Designing a minibinder against bacterial elongation factor P

Target, elongation factor P: MKSLVTGNVLDKTFRSGDKVEVPEVEEKQMQFLYKEGVNYHFMDEATYDQIFIEESSLGDTKNYLKESMVITVLFYKGRTIGVDIQNFVNLTITQTEPGIKGDTAQNATKPAVLETGYTVQVPLFVEQGDVIKVDTRTGQYIERVQK

Starting binder: GPNFKSPAEMRRFLKRMLKKLKKNRRARKFAEFILRQIKKGKSLKRLNRYINALIKQVERAEAAQ

Backbone model:
């Protein structure tokens, strides 16, 4: 509304949506470098500036972060407010027991520890050293990736 | 900054940096990350950018002392 009252475009008019600037939320492509204790260190792909995000702020995302993975980090007024990762990630199994050859239970699964430290249930035919696709939205095994 | 022409030169430089970076744990971690990228066969262009970023990180840390 023009300034019939004050003769000026005020913050109230501005906040009413006429010309309100949405607070800037910045999206940056950040590459995961390494973990140091509970701190996950990232580097901006464009500027090479480094930040860290605490494990508690990452939540379940930490289960899918492998070295060199690039994710989107959301910033508001210089603070990290969120992260966005791809729906599927391929991760290498670092530890799992061999499947029992005589096991005939349909849909039987076993735990497998991934390179990120995350443990996921996998089919018995999956072996240590295999690369598997994991759904980052559910945390579940999708398939073994063809070598 | 430097523009190394081979992974061997890069590895030698990074190993010398690691000996000098005893008390700068974050720079050591980044140097180790770069060494792993060399082993993975990343391009020389990308590796040189990483190394230049490491050098800037170390310079900033020394200036803040």
């Amino acid at each position: 509304m023009k300034s019939l009252v004050t003769g000026n475009v005020l913050d109230k008019t501005f906040r009413s949506g006429d010309k309100v600037e949405v607070p800037e939320v910045e999206e940056k492509q950040m590459q995961f470098l390494y973990k140091e204790g509970v701190n996950y260190h990232f580097m901006d792909e464009a500027t090479y500036d480094q930040i860290f995000i605490e494990e508690s702020s990452l939540g379940d995302t930490k289960n899918y972060l492998k070295e060199s993975m690039v994710i989107t980090v959301l910033f508001y007024k210089g603070r990290t407010i969120g992260v966005d990762i791809q729906n599927f990630v391929n991760l290498t199994i670092t530890q799992t027991e061999p499947g029992i050859k005589g096991d005939t239970a349909q849909n039987a699964t076993k735990p497998a520890v991934l390179e990120t430290g995350y443990t996921v249930q996998v089919p018995l035919f999956v072996e240590q050293g295999d690369v598997i696709k994991v759904d980052t939205r559910t945390g579940q095994y999708i398939e073994r990736v063809q070598k | 900054g430097p523009n190394f022409k081979s992974p061997a030169e890069m590895r030698r430089f990074l190993k010398r940096m690691l000996k000098k970076l005893k008390k700068n744990r974050r720079a050591r971690k980044f140097a180790e990350f770069i060494l792993r990228q060399i082993k993975k066969g990343k391009s020389l262009k990308r590796l040189n950018r990483y190394i230049n970023a490491l050098i800037k990180q170390v310079e900033r840390a020394e200036a803040a002392q």

All structures and effects on binding described here were computed, not measured.

1. F33H/R36E ranked far worse than the starting design. In the binder's second helix, F33 had rested against target L33 and E67, and R36 had formed a salt bridge with E67. The variant could not be placed reliably. A more polar ring beside a leucine and an acid facing an acid are both plausible causes.

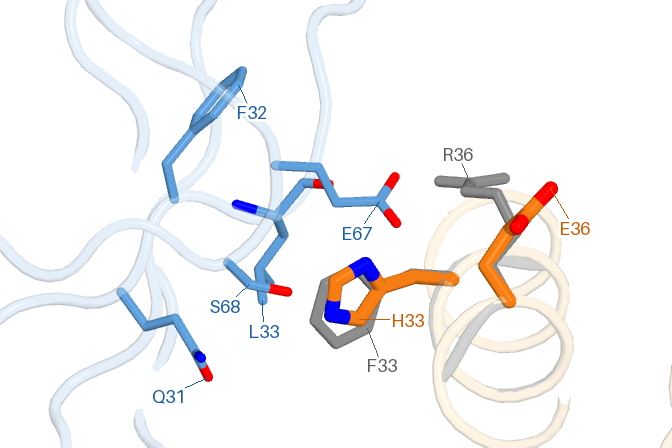
F33H/R36E overlaid on the earlier pose near target L33, E67 and S68, with old side chains gray, new ones orange and target residues blue. The close-ups each come from a single predicted structure, whose polar contacts are dashed; the text goes by what most predictions agree on, which may be fewer bonds.

2. R25Y/R26K was predicted to bind more weakly than the starting design. Both second-helix arginines had formed salt bridges with target E36, and R26 had also lain against H41 and F52 and made a backbone hydrogen bond to Y34. Y25 hydrogen-bonded to E36, but K26 only grazed target Y34 and Q50. Giving up the charge pairing may have contributed.

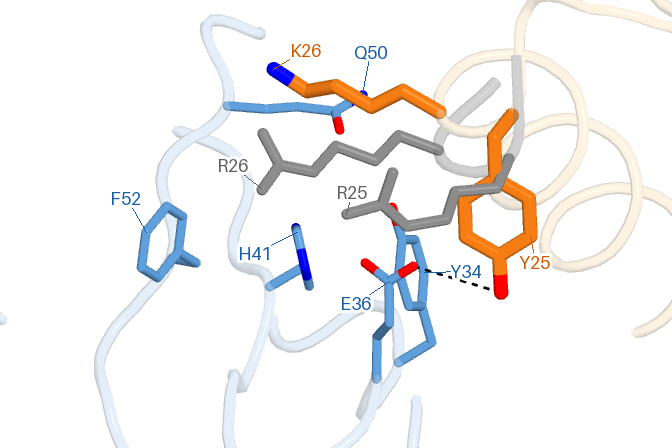
R25Y/R26K with target Y34, E36, H41, Q50 and F52.

3. R49K/R60K was expected to be a stronger binder and became the current lead. In the third helix, K49 leaned on target Y48 and K60 brushed D49, just as the arginines had. Both positions kept their charge, and the contacts did not explain the gain.

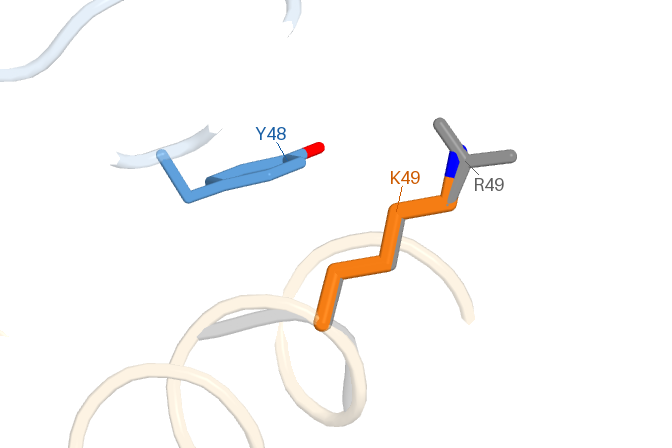
R49K beside target Y48.

4. R26E/R46Y ranked worse than the current lead. Binder E26 lost the salt bridge to target E36, which it would be expected to repel, and only skimmed Y34 and H41. In the third helix, R46 had lightly touched target Q31 and E45, whereas Y46 found no lasting partner.

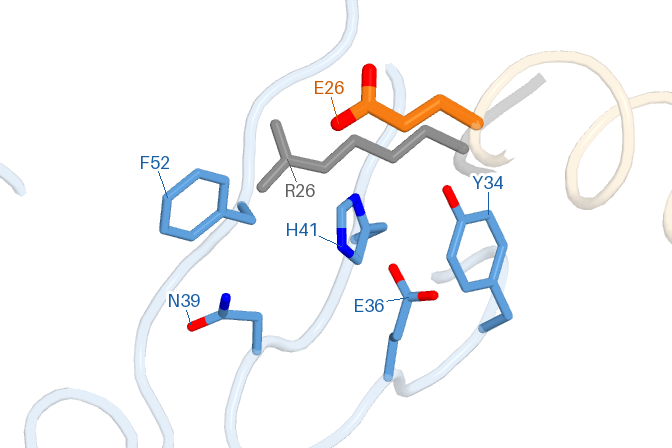
R26E with target Y34, E36, H41 and F52.

5. With F30M/A53I/Q57Y, the binder was predicted to bind much more weakly. Second-helix F30 had sat on the hydrophobic target residues L33 and M43, while in the third helix A53 had lain against Y48 and Q57 had hydrogen-bonded to target Q50. No dependable pose emerged. Losing the ring or crowding the third-helix face could each have been responsible.

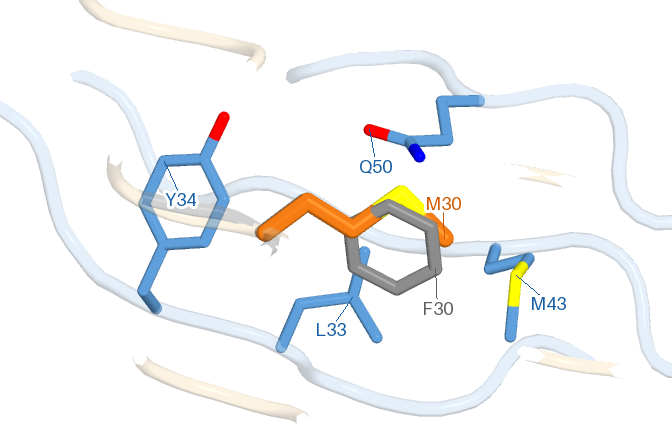
F30M overlaid on the earlier pose near target L33, Y34, M43 and Q50.

6. R26E/F30L/K49R ranked far below the current lead, and its placement was uncertain. Arginine at 49 had been tolerated in the starting design, so suspicion fell more on the acid near target E36 and on the smaller leucine, which may have covered target L33 and M43 less well.

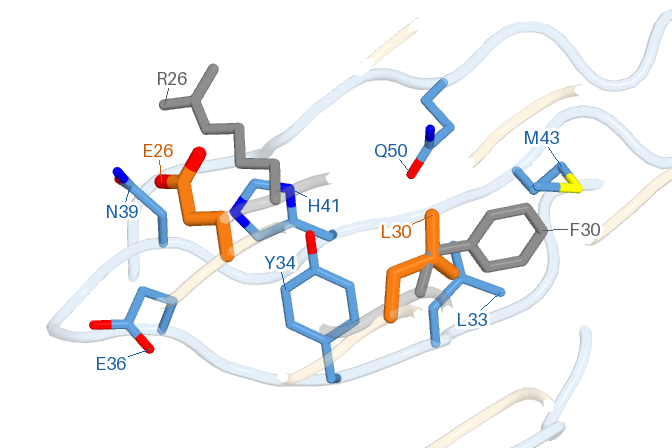
R26E/F30L with target L33, Y34, E36, H41 and M43.

7. N3K/R46Y was expected to be a weaker binder. Loop position 3 made no persistent contact with either side chain, and Y46 again failed to engage. Elsewhere, binder R25 settled against target E36, but R26 lost its bonds to Y34 and E36, suggesting an indirect shift at the interface.

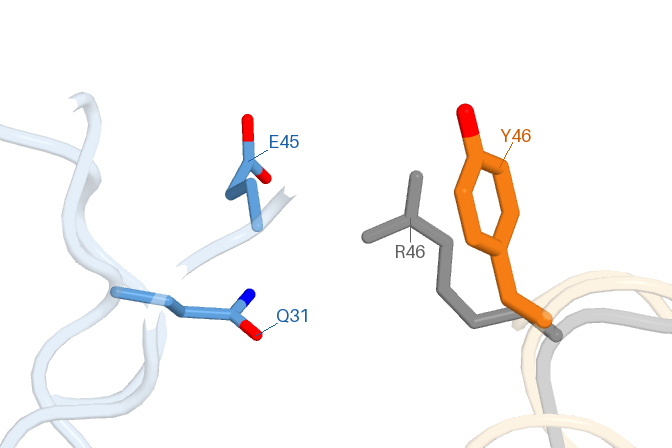
R46Y near target Q31 and E45.

8. R46Y/A64Q also ranked worse. Position 64, at the end of the third helix, stayed clear of the target, and Y46 gave up the arginine's light contacts without replacing them. Binder R26 again lost its bonds to target Y34 and E36, and K49 came away from target Y48.

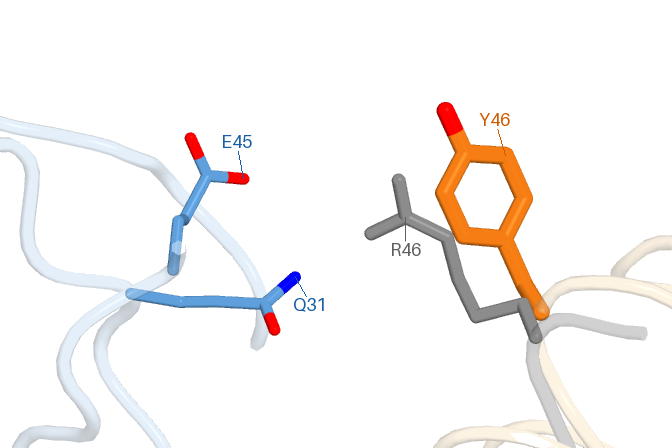
R46Y with target Q31 and E45.

9. R25V/R26L/F30Y was predicted to bind far more weakly. V25 grazed target E36, as R25 did in the current lead. L26 kept the backbone hydrogen bond to Y34 and the contact with H41, but lost E36 and F52. Y30 still covered target L33 and M43, although its hydroxyl may have suited that greasy patch poorly. The mutations' separate effects could not be resolved.

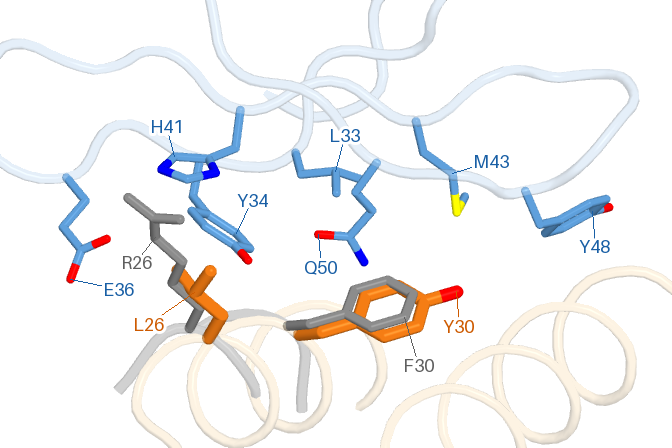
R26L/F30Y with target L33, Y34, E36, H41 and M43.

10. For R25H/R26K/K60W, the ranking was much worse, and the complex could not be modelled with confidence. The mutations removed both arginines near target E36 and put a bulky neutral ring near target D49, plausibly reducing the attraction to these acids.

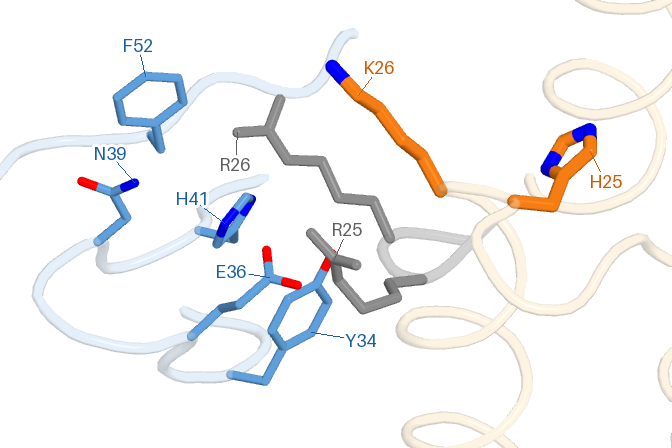
R25H/R26K with target Y34, E36, H41 and F52.

11. R26K/Q37F/K40P ranked about level with the current lead, which was retained. K26 only brushed target Y34 and Q50. Farther along the second helix, F37 lay against target S68 in place of the glutamine's hydrogen bonds to E67 and S68, and P40 lost the salt bridge to E67. Either the new ring compensated or these polar contacts were individually dispensable.

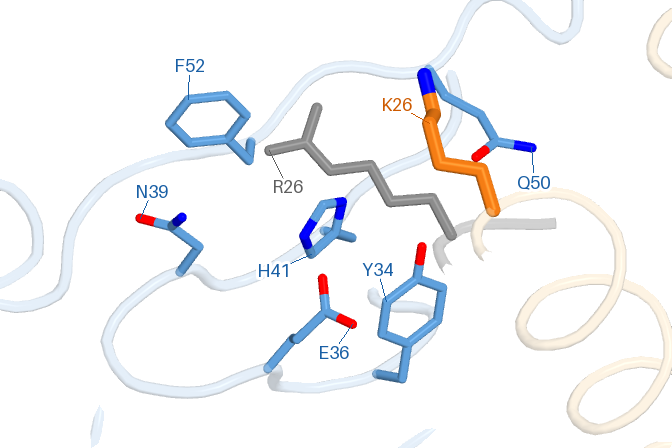
R26K with target Y34, E36, H41, Q50 and F52.

12. R25S/Q57S was expected to be a much weaker binder and gave no trustworthy pose. Since binder R25 had only a marginal contact with target E36, the likelier cause was that serine at 57 was too short to reach target Q50, though this was not tested alone.

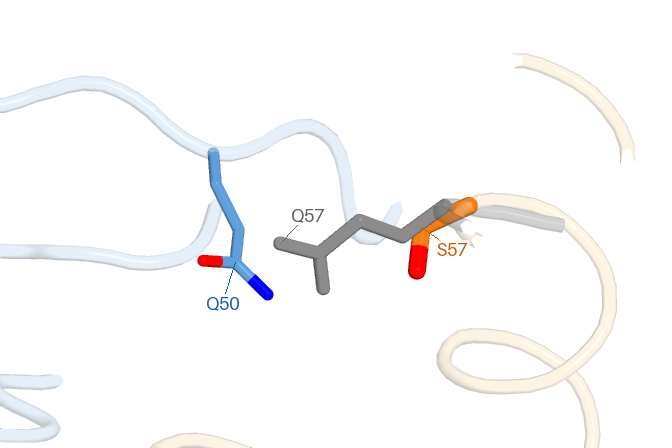
Q57S beside target Q50.

13. K29V/Q37N/Q57N ranked far worse, again without a reliable placement. The long chain of second-helix K29 had rested on target Y34, and the glutamines had hydrogen-bonded to target E67, S68 and Q50. All the replacements were shorter and less favorable in a helix, so either reach or helix stability may have suffered.

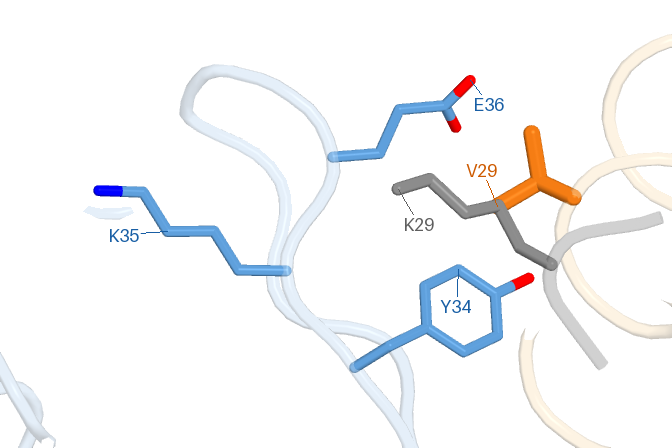
K29V with target Y34, K35 and E36.

14. R46Y/K49R/Y50M was predicted to bind more tightly and became the current lead. Binder M50 kept the contact with target M43 but gave up those with Q31 and Y48. Y46 now lay against Q31 and took over the hydrogen bond, while R49 exchanged target Y48 for a salt bridge with E45. Binder K42, in a loop, gained a hydrogen bond to target S68, K60 paired with D49, and R26 lost its bonds to Y34 and E36. Y46 had never engaged while Y50 was present, so the methionine may have freed Q31 for it.

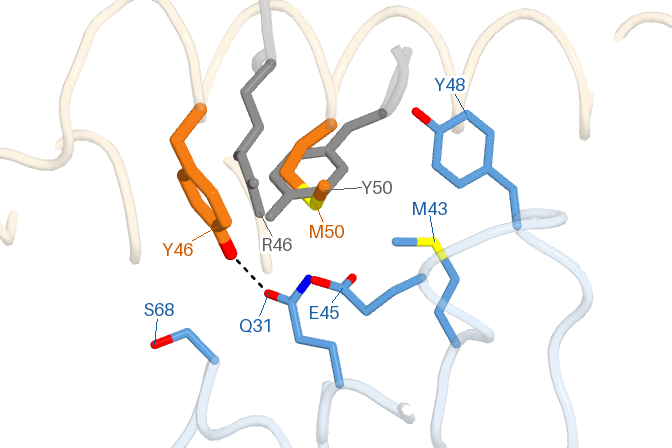
R46Y/Y50M with target Q31, M43, E45, Y48 and S68.

15. K15E/R26Q/M50L ranked far below the new lead. Position 15, in the first helix, had no stable target contact before or after. Q26 improved on the arginine's now faint contacts, touching target H41 and making a backbone hydrogen bond to Y34, and L50 touched target M43 and Y48. However, binder R49 traded its salt bridge with E45 for a hydrogen bond to Y48. That loss, or the reduced positive charge, may have outweighed the new contacts.

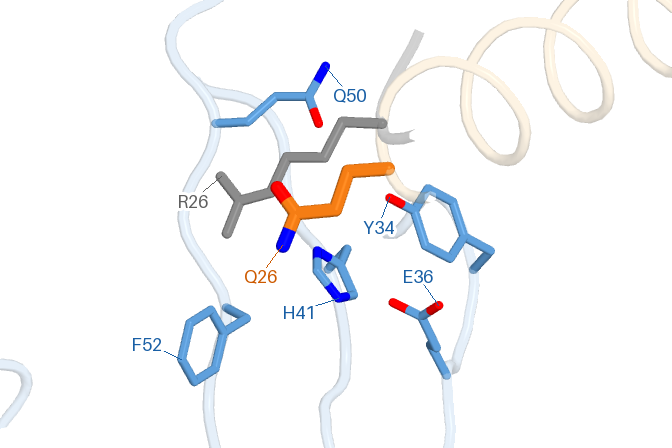
R26Q with target Y34, E36, H41, Q50 and F52.

16. Q37Y/A53R was expected to bind much more weakly, and its pose was unresolved. Binder Q37 had hydrogen-bonded to target E67, and A53 had fitted against target Y48. An aromatic ring at 37 had been tolerated in design 11, so crowding by arginine at 53 seemed the more probable cause.

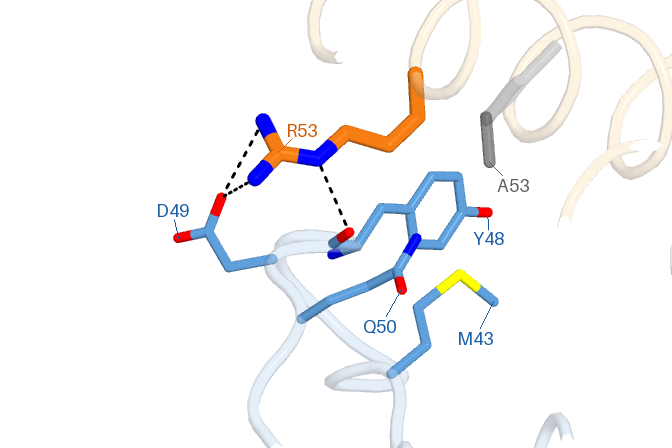
A53R with target M43, Y48, D49 and Q50.

Design 14 was the best overall, ranking far better than the start with a confidently predicted interface. It carried R46Y, Y50M and R60K, with position 49 back to arginine.

Final binder: GPNFKSPAEMRRFLKRMLKKLKKNRRARKFAEFILRQIKKGKSLKYLNRMINALIKQVEKAEAAQ

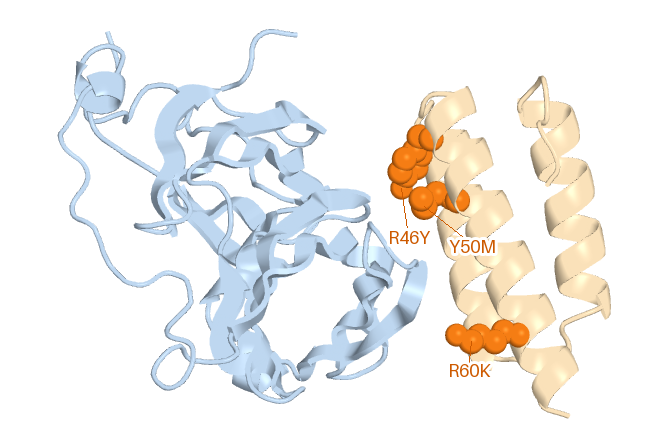
The final complex, with the target pale blue, the binder pale orange and side chains that differ from the start shown as orange spheres.

The predictions favored a binder whose second and third helices cover the target's exposed strands with a hydrophobic center: F30, F33 and M50 over target L33 and M43, and a small A53 against target Y48. Around it, they favored long basic side chains facing the target's acids, with R25 at E36, R36 and K40 at E67, R49 at E45 and K60 at D49. Binder K29 lay on target Y34, and hydrogen bonds joined binder Q57, Q37 and K42 to target Q50, E67 and S68, respectively. Tyrosine at 46 engaged target Q31, but was favored only together with R49 and M50.

The predictions argued against acids at binder positions 26 and 36, bulk at 53, and replacing F30, F33 or Q57. The contacts of R26 and K40 appeared more negotiable. Because every design combined mutations, these preferences remain inferences about individual positions.